# Fitting a minibinder to an archaeal phosphoesterase

A protein surface that mixes exposed backbone, small hydrophobic patches and charged side chains poses a chemical problem. A binder must replace the hydrogen bonds that water provides and cover the nonpolar atoms without burying an unpaired charge. Here that surface belonged to a phosphoesterase from Candidatus Helarchaeota archaeon, and the binder was 70 residues long. All structures and outcomes below were computed, and none was tested at the bench.

Target sequence: MGNTIKLGLIADTHIPTRARELPARLFEIFRDVDHIIHAGDYVNYTVIEELQKIAPMTGCYGNMDPTILKNKLTKVATLKIEKRIIKVIHDLGWGSRIKKLQKSGQFDVLVYGHTHKPSIKKEKNLILINPGSAPNAFMTSNSVGILYITPENIDCEILNYHCLKAGGFLLP

Starting binder: MPRRPRRPRTIEVTVTFPSDDAPEEFVTVLEYGDPDDDEAGVVTAEVDGEERPLVRLAPGVRPRLRRRPQ

Here is the predicted structure of the unmutated complex.
Amino acid sequence: MGNTIKLGLIADTHIPTRARELPARLFEIFRDVDHIIHAGDYVNYTVIEELQKIAPMTGCYGNMDPTILKNKLTKVATLKIEKRIIKVIHDLGWGSRIKKLQKSGQFDVLVYGHTHKPSIKKEKNLILINPGSAPNAFMTSNSVGILYITPENIDCEILNYHCLKAGGFLLP
Amino acid sequence: MPRRPRRPRTIEVTVTFPSDDAPEEFVTVLEYGDPDDDEAGVVTAEVDGEERPLVRLAPGVRPRLRRRPQ
Repeated sequence: MGNTIKLGLIADTHIPTRARELPARLFEIFRDVDHIIHAGDYVNYTVIEELQKIAPMTGCYGNMDPTILKNKLTKVATLKIEKRIIKVIHDLGWGSRIKKLQKSGQFDVLVYGHTHKPSIKKEKNLILINPGSAPNAFMTSNSVGILYITPENIDCEILNYHCLKAGGFLLP
Repeated sequence: MPRRPRRPRTIEVTVTFPSDDAPEEFVTVLEYGDPDDDEAGVVTAEVDGEERPLVRLAPGVRPRLRRRPQ
């Protein structure tokens, strides 16, 4: 509770190419997160500016990001918070590469994107999470992720929502 | 009531980069709810002669960068 670290997980924002702005519901969901991780395909630097208003952030770049943005980011980000190693990479590639990464024992959490499909896979103490695409218009679902870290545990969830006139909510 | 929007706390974020010899770790200690006027910015470190971003900062969060001993 008081010692839980909350990380906001977001990817594939594609602003302005697929959405004009970050959804208002995102700012409500991320209001009390301690850190934000963006797993690539921003595409405009304004996404970083808006997210930085909420919390400190770390991120990688994706395949759709322009060179000017790639120069301000890394292809892979590796960070540790509360002894949990978090690796961030936009495109995981093939299943054999994923297996090699899992066997390496070099991370507790892998945050990725690219597919726009939210996903959580948990194997004991290893989590692979894709938060989905945050600012999908009315044509697709919107989602972000939250990662919860304590010295003893890690857990996560995907929050799906629709960014409609009703404040972009998904009723509990 | 406190003047701060964030709850006071300290979070250590270690960022790891591969390098020519061995992976290098950089520790940034983030202090939340600081009364000082903090600006948004980027904490960086040098790895193999290149400047690398560690953490992008939010208002009200003060960083202290240190390199972890070998």

In the starting model, binder T14, T16 and R56 formed backbone hydrogen bonds with target K80, T78 and M57, respectively. Binder L30, Y32, A58 and V61 surrounded target P56, while binder R9 made a salt bridge with target D34.

Each trial mutated the current lead, meaning the best design so far, beginning with this one. Residues belong to the binder unless identified as the target's.

## Trial 1: R52->D + L54->I + V61->A

With R52->D + L54->I + V61->A, predicted binding was much weaker. R52 and L54, in strand 4, had only grazed the target, whereas V61 had rested against target P56. The variant could not be placed reliably, so reduced cover for that proline and the charge reversal at 52 are only possible causes.

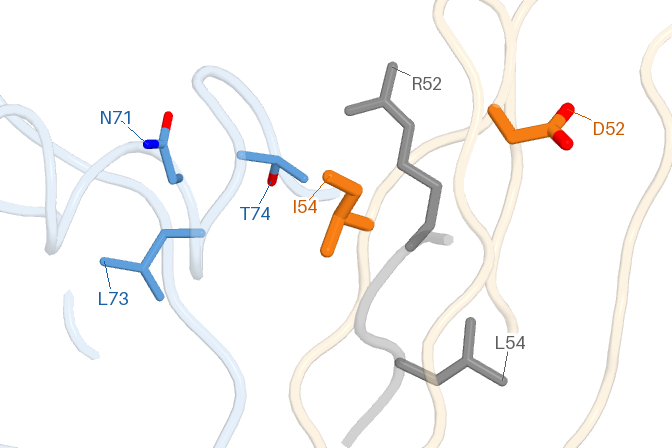
L54->I and R52->D overlaid on the earlier pose near target N71, L73 and T74, with old side chains gray, new ones orange and target residues blue. Here and below, any dashes link polar atoms that lie close in one sampled model; the description keeps to bonds found in a majority of the models.

## Trial 2: R7->Q + L30->I + P53->S

R7->Q + L30->I + P53->S greatly weakened the modelled interaction. R7 had hydrogen-bonded to the backbone of target G2, L30 had lain against target P56, and P53 had brushed target K72. No dependable pose emerged to show which change mattered.

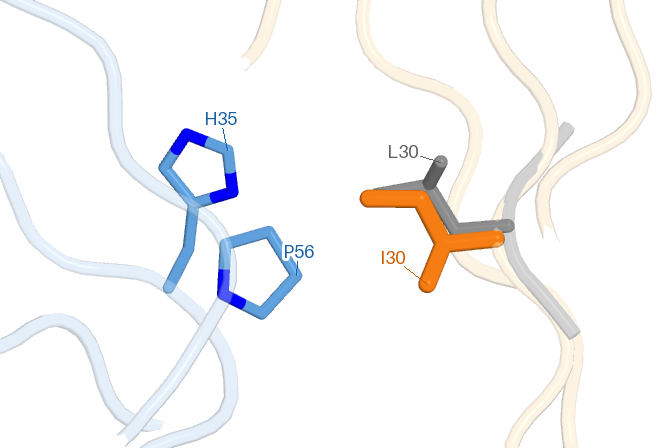
L30->I beside target H35 and P56.

## Trial 3: E25->L + Y32->G + A58->L

E25->L + Y32->G + A58->L was predicted to weaken binding sharply, and the binder's placement became uncertain. E25 had been peripheral, but Y32 had both hydrogen-bonded to the backbone of target D34 and covered target P56. Glycine has no side chain for either job, and leucine may have crowded the spot where A58 met target A55 and P56.

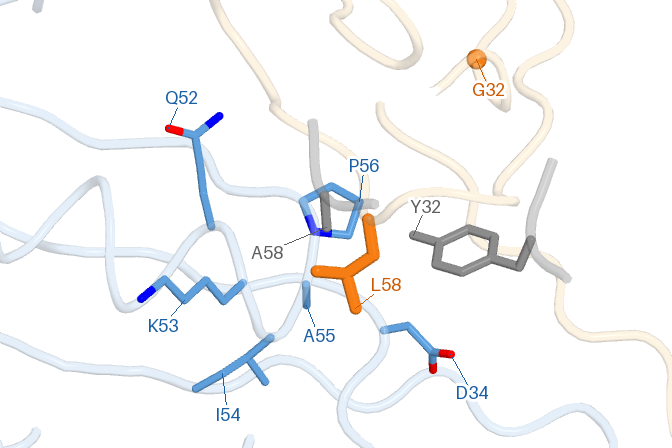
A58->L and Y32->G overlaid on the earlier pose near target D34, A55 and P56.

## Trial 4: F17->Y + L57->E + V61->K

After F17->Y + L57->E + V61->K, predicted binding was greatly reduced, with no trustworthy pose. F17 had skimmed target T74, the L57 backbone had bonded to target Q52, and V61 had contacted target P56. Charged groups are costly to strip of water, which may make them poor neighbours for this proline.

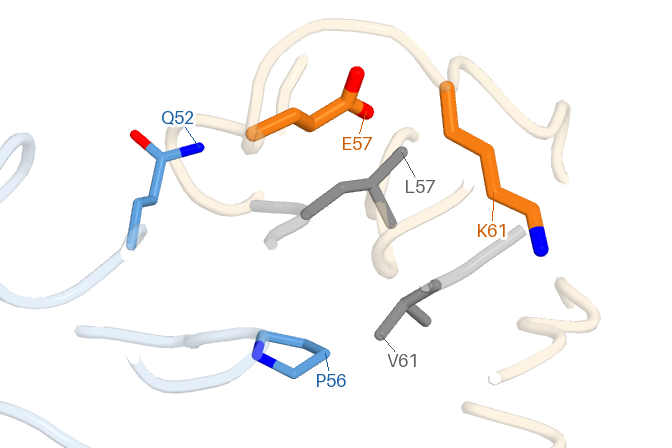
V61->K and L57->E overlaid on the earlier pose beside target Q52 and P56.

## Trial 5: R6->E + T14->I + L57->E

R6->E + T14->I + L57->E made the modelled interaction far weaker and left its geometry unresolved. Glutamate cannot donate a side-chain hydrogen bond as R6 had to the backbone of target I54. T14 had paired with target K80, and L57 had bonded to target Q52. L57->E had now appeared in two large setbacks, though never alone.

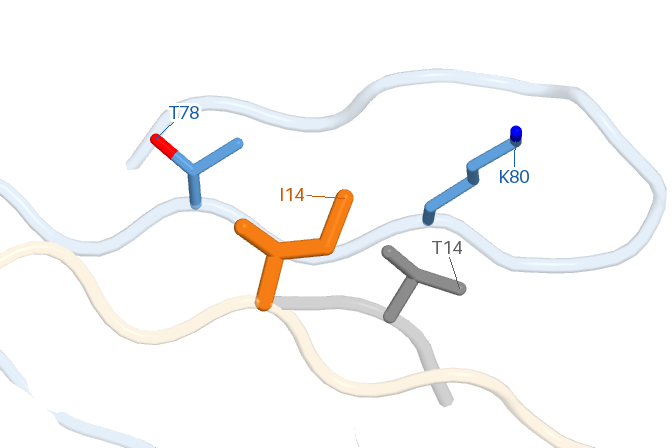
T14->I near target T78 and K80.

## Trial 6: E12->R + T14->M + A58->M

For E12->R + T14->M + A58->M, predicted binding was again much weaker, so the starting design remained the current lead. E12 and T14 had sat by target K80, and A58 against target A55 and P56. As in trial 3, a longer side chain at 58 may not have fitted, but there was no reliable pose to confirm it.

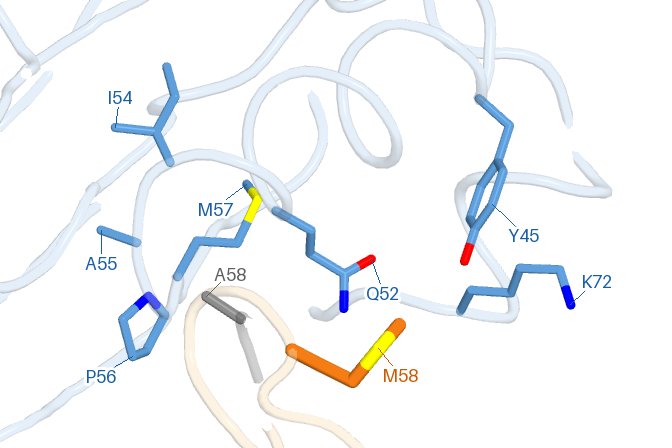
A58->M overlaid on the earlier pose near target Q52, A55, P56 and M57.

## Trial 7: V29->E + P53->L + R56->A

V29->E + P53->L + R56->A strengthened the modelled interaction and became the current lead. Proline lacks a backbone NH, and P53 had hardly reached target K72. Leucine formed a backbone hydrogen bond with that residue and nestled against target K72 and L73. A56 lost arginine's bond to target K72 but kept the pairing with target M57, while position 29 made no lasting contact.

The pose shifted, and R9 lost its salt bridge. L53 is a plausible source of the gain, although it was not tested alone.

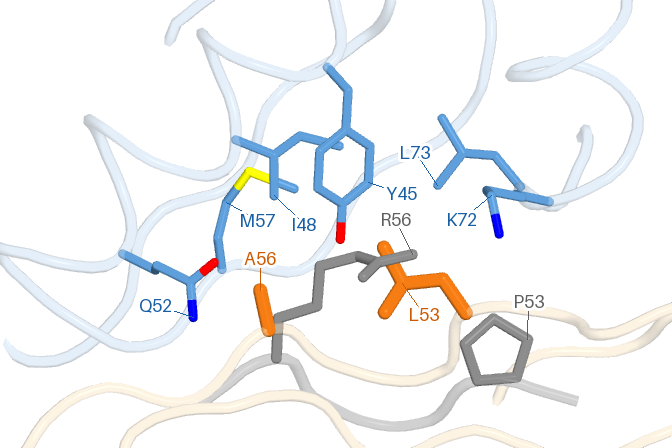
R56->A and P53->L among target I48, Q52, M57, K72 and L73.

## Trial 8: V13->I + L53->V + L57->F

V13->I + L53->V + L57->F reduced predicted binding. V53 kept the backbone bond to target K72 but lost leucine's packing against target K72 and L73. I13 exchanged target T58 for target H35 and I81, F57 reached target P56, and the hydrogen bonds of strand 1 rearranged. The new contacts may not have repaid the shorter reach at 53.

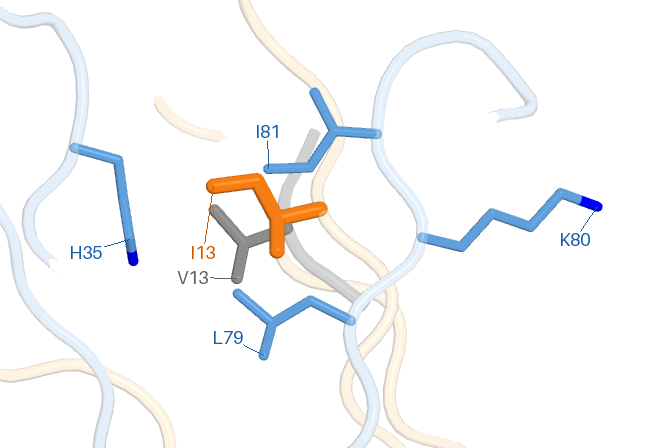
V13->I near target H35, L79 and I81, with the old binder overlaid on the new pose.

## Trial 9: R4->E + R6->W + V55->A

With R4->E + R6->W + V55->A, the modelled interaction became much weaker. Both loop arginines had lightly touched target D34, and their replacements found no steady partner. A55 lost valine's glancing contacts with target H35 and P56. Such small contact changes do not explain so large a drop.

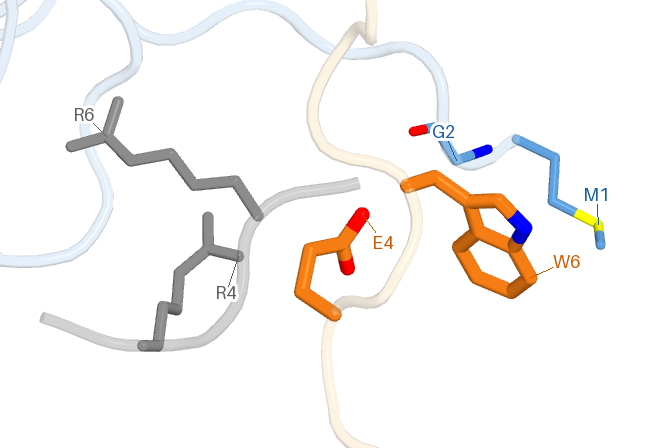
R6->W and R4->E near target M1 and G2, with the old binder overlaid on the new pose.

## Trial 10: T28->V + L54->V

T28->V + L54->V improved predicted binding, and both mutations were carried forward. Position 28 stayed off the interface, and V54 only just reached target T58. Elsewhere, binder M1 gained contacts with target F27 and E28, while strand 1 lost some of its own. Valine suits β-strands and may have steadied the sheet, but the contacts offer no clear explanation.

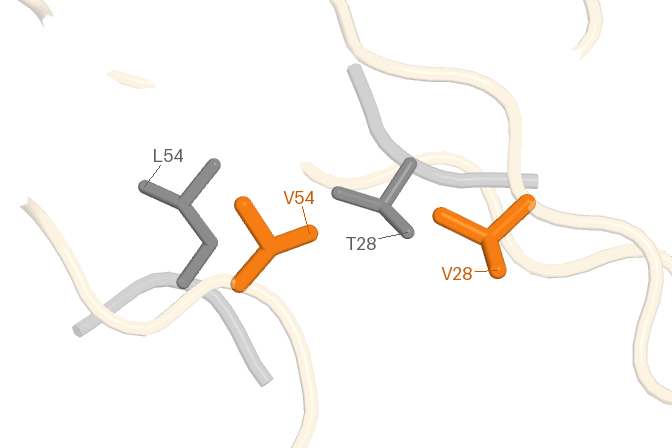
L54->V and T28->V, with no target residue near enough to show.

## Trial 11: R4->F + R9->F + A56->S

R4->F + R9->F + A56->S left predicted binding essentially unchanged and was not kept. F4 removed a positive charge from beside target R31. F9 traded the salt bridge with target D34, present again in the current lead, for packing against target I5 and D34. S56 added a hydrogen bond to the backbone of target M57. The pose shifted, and gains and losses may have cancelled.

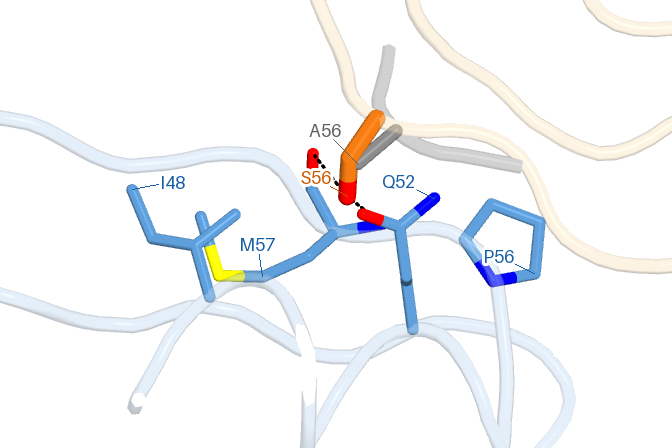
A56->S near target I48, Q52, P56 and M57.

## Trial 12: D37->V + V42->T + L65->V

D37->V + V42->T + L65->V was predicted to strengthen binding and became the current lead. Positions 37 and 65 had no persistent target contact before or after, and T42 brushed target Y45 as valine had. M1 and A58 each lost some packing. The contacts do not account for this gain, which might reflect the binder's own fold.

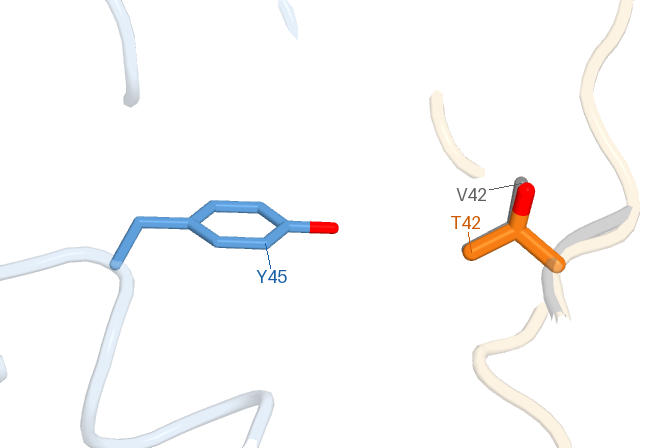
V42->T beside target Y45.

## Trial 13: L30->K + R52->F + L57->F

After L30->K + R52->F + L57->F, predicted binding was far weaker. In the current lead, R52 hydrogen-bonded to the backbone of target K70, N71 and L73. Phenylalanine lay against target L73 and T74, but its ring could not replace those bonds. K30 gained a bond to the backbone of target D34 yet brought a charge near target P56. Either change could have hurt, while F57 preserved the backbone bond to target Q52.

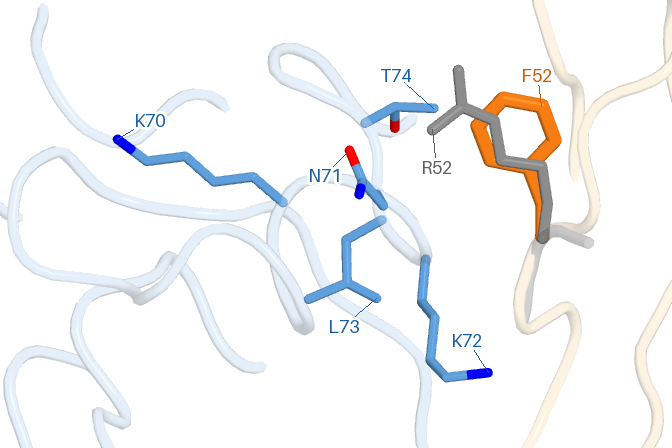
R52->F alongside target residues K70 to T74.

## Trial 14: T42->V + V54->P + V55->A

T42->V + V54->P + V55->A weakened the modelled interaction. Positions 42 and 54 stayed marginal, but A55 gave up valine's packing against target P56 and T58, and T16 lost its pairing with target T78. Both trials containing V55->A fared worse, suggesting that valine's bulk helps, although proline may also have distorted strand 4.

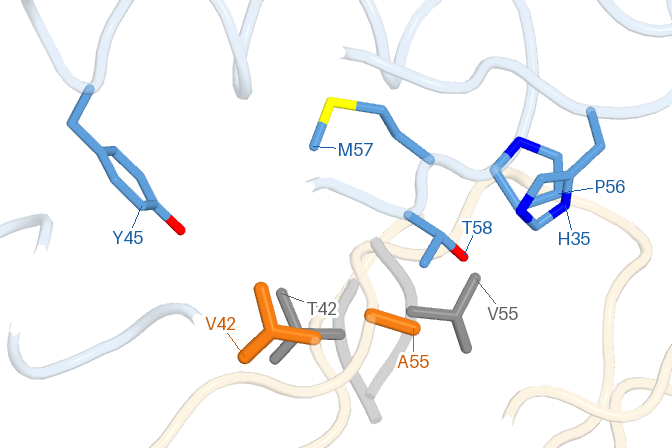
V55->A and T42->V near target Y45, P56 and T58.

## Trial 15: E12->S + L53->F

E12->S + L53->F was predicted to weaken binding. Position 12 remained peripheral. F53 kept leucine's contacts with target I48 and L73 and added packing against target M57 and K72, but neighbouring R52 lost its bonds to target K70 and L73. The larger ring may have gained its contacts at the arginine's expense.

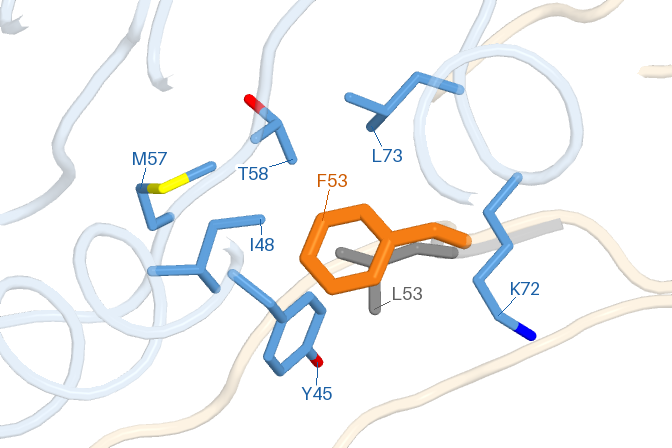
L53->F among target I48, M57, K72 and L73.

## Trial 16: E50->R + L53->I + L57->F

With E50->R + L53->I + L57->F, predicted binding was reduced, even though R50 gained a hydrogen bond to target N71 and F57 met target P56. I53 kept its backbone bond but leaned on target Y45 and K72 instead of target I48 and L73. Isoleucine branches nearer the backbone than leucine and may fit that hydrophobic patch less well.

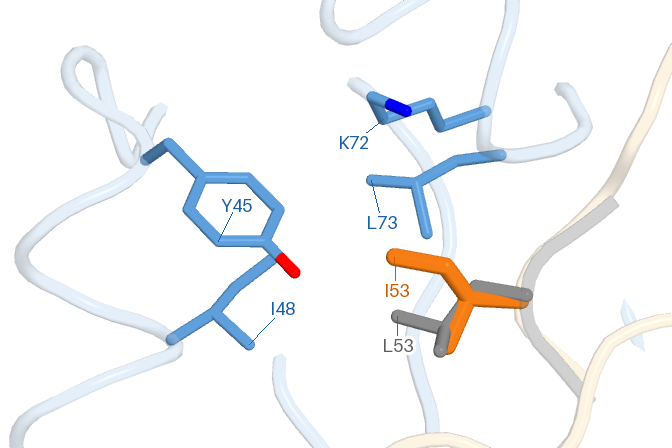
L53->I among target Y45, I48, K72 and L73.

## Trial 17: R9->H + V13->Y + L53->E

R9->H + V13->Y + L53->E gave a weaker modelled interaction. H9 replaced the salt bridge to target D34 with a hydrogen bond, and Y13 added one to target H35. E53 bonded to target Y45 but left target I48 and L73. The new polar contacts probably did not offset the lost ion pair and nonpolar packing.

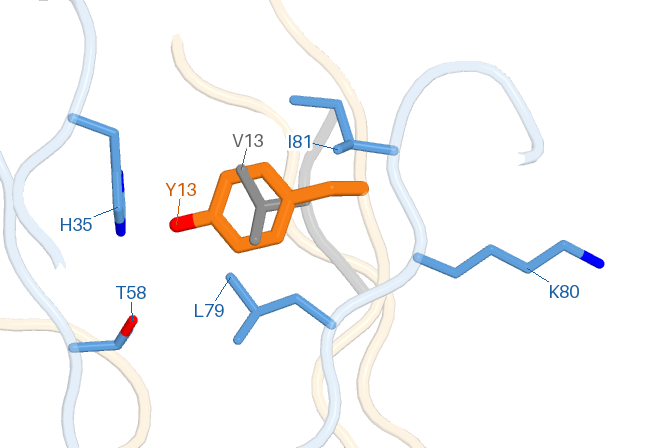
V13->Y near target H35, L79 and I81.

## Trial 18: R6->M + E12->I + T14->Y

Following R6->M + E12->I + T14->Y, predicted binding was about the same, and the current lead stood. Y14 retained threonine's backbone pairing and packing with target K80, while I12 stayed at the margin. M6 lost arginine's salt bridge to target D34 and its bonds to target R31 and V33, suggesting that these loop contacts were dispensable or compensated.

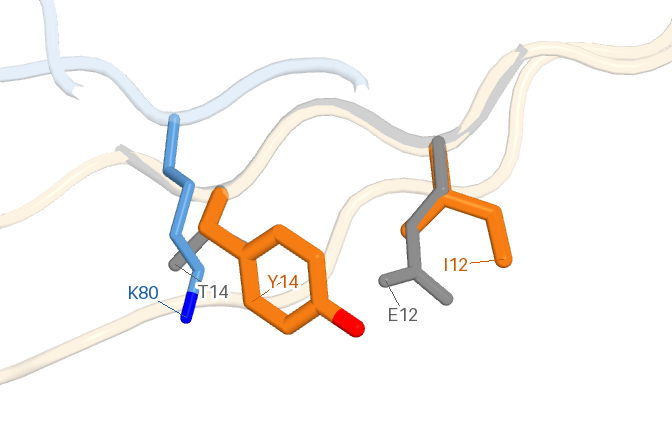
T14->Y and E12->I beside target K80.

## The final design

The best design came from trial 12 and carried T28->V + V29->E + D37->V + V42->T + P53->L + L54->V + R56->A + L65->V. Its predicted binding was much stronger than that of the starting design, and its interface was modelled with confidence.

Final binder: MPRRPRRPRTIEVTVTFPSDDAPEEFVVELEYGDPDVDEAGTVTAEVDGEERLVVALAPGVRPRVRRRPQ

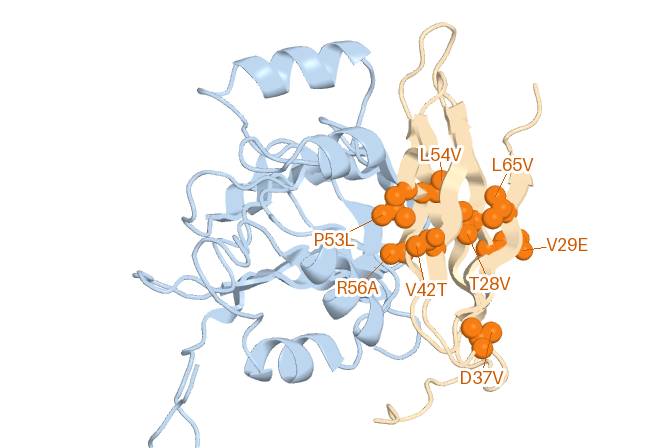
The final complex, with the target pale blue, the binder pale orange and side chains that differ from the start as orange spheres.

## What this target wants from a binder

The predictions favored a framework of backbone hydrogen bonds, joining binder positions 14, 16, 53 and 56 to target K80, T78, K72 and M57, respectively. Side chains had some freedom at 14, which accepted threonine or tyrosine, and a small alanine or serine sufficed at 56.

Because mutations always came in groups, individual preferences are inferences. The best supported was leucine at 53, against target I48 and L73, since variants replacing it with valine, isoleucine, phenylalanine or glutamate all had weaker predicted binding. The models also favored arginine at 52 to bond with the target backbone, aliphatic residues at 11 and 13 against target I5 and I81, and a largely nonpolar collar of L30, Y32, V55 and V61 around target P56.

The predictions argued against shrinking that collar or adding charge to it, enlarging A58, or replacing L57 with glutamate or phenylalanine. Extra contacts were no guarantee of stronger predicted binding, especially when they displaced existing hydrogen bonds or hydrophobic packing.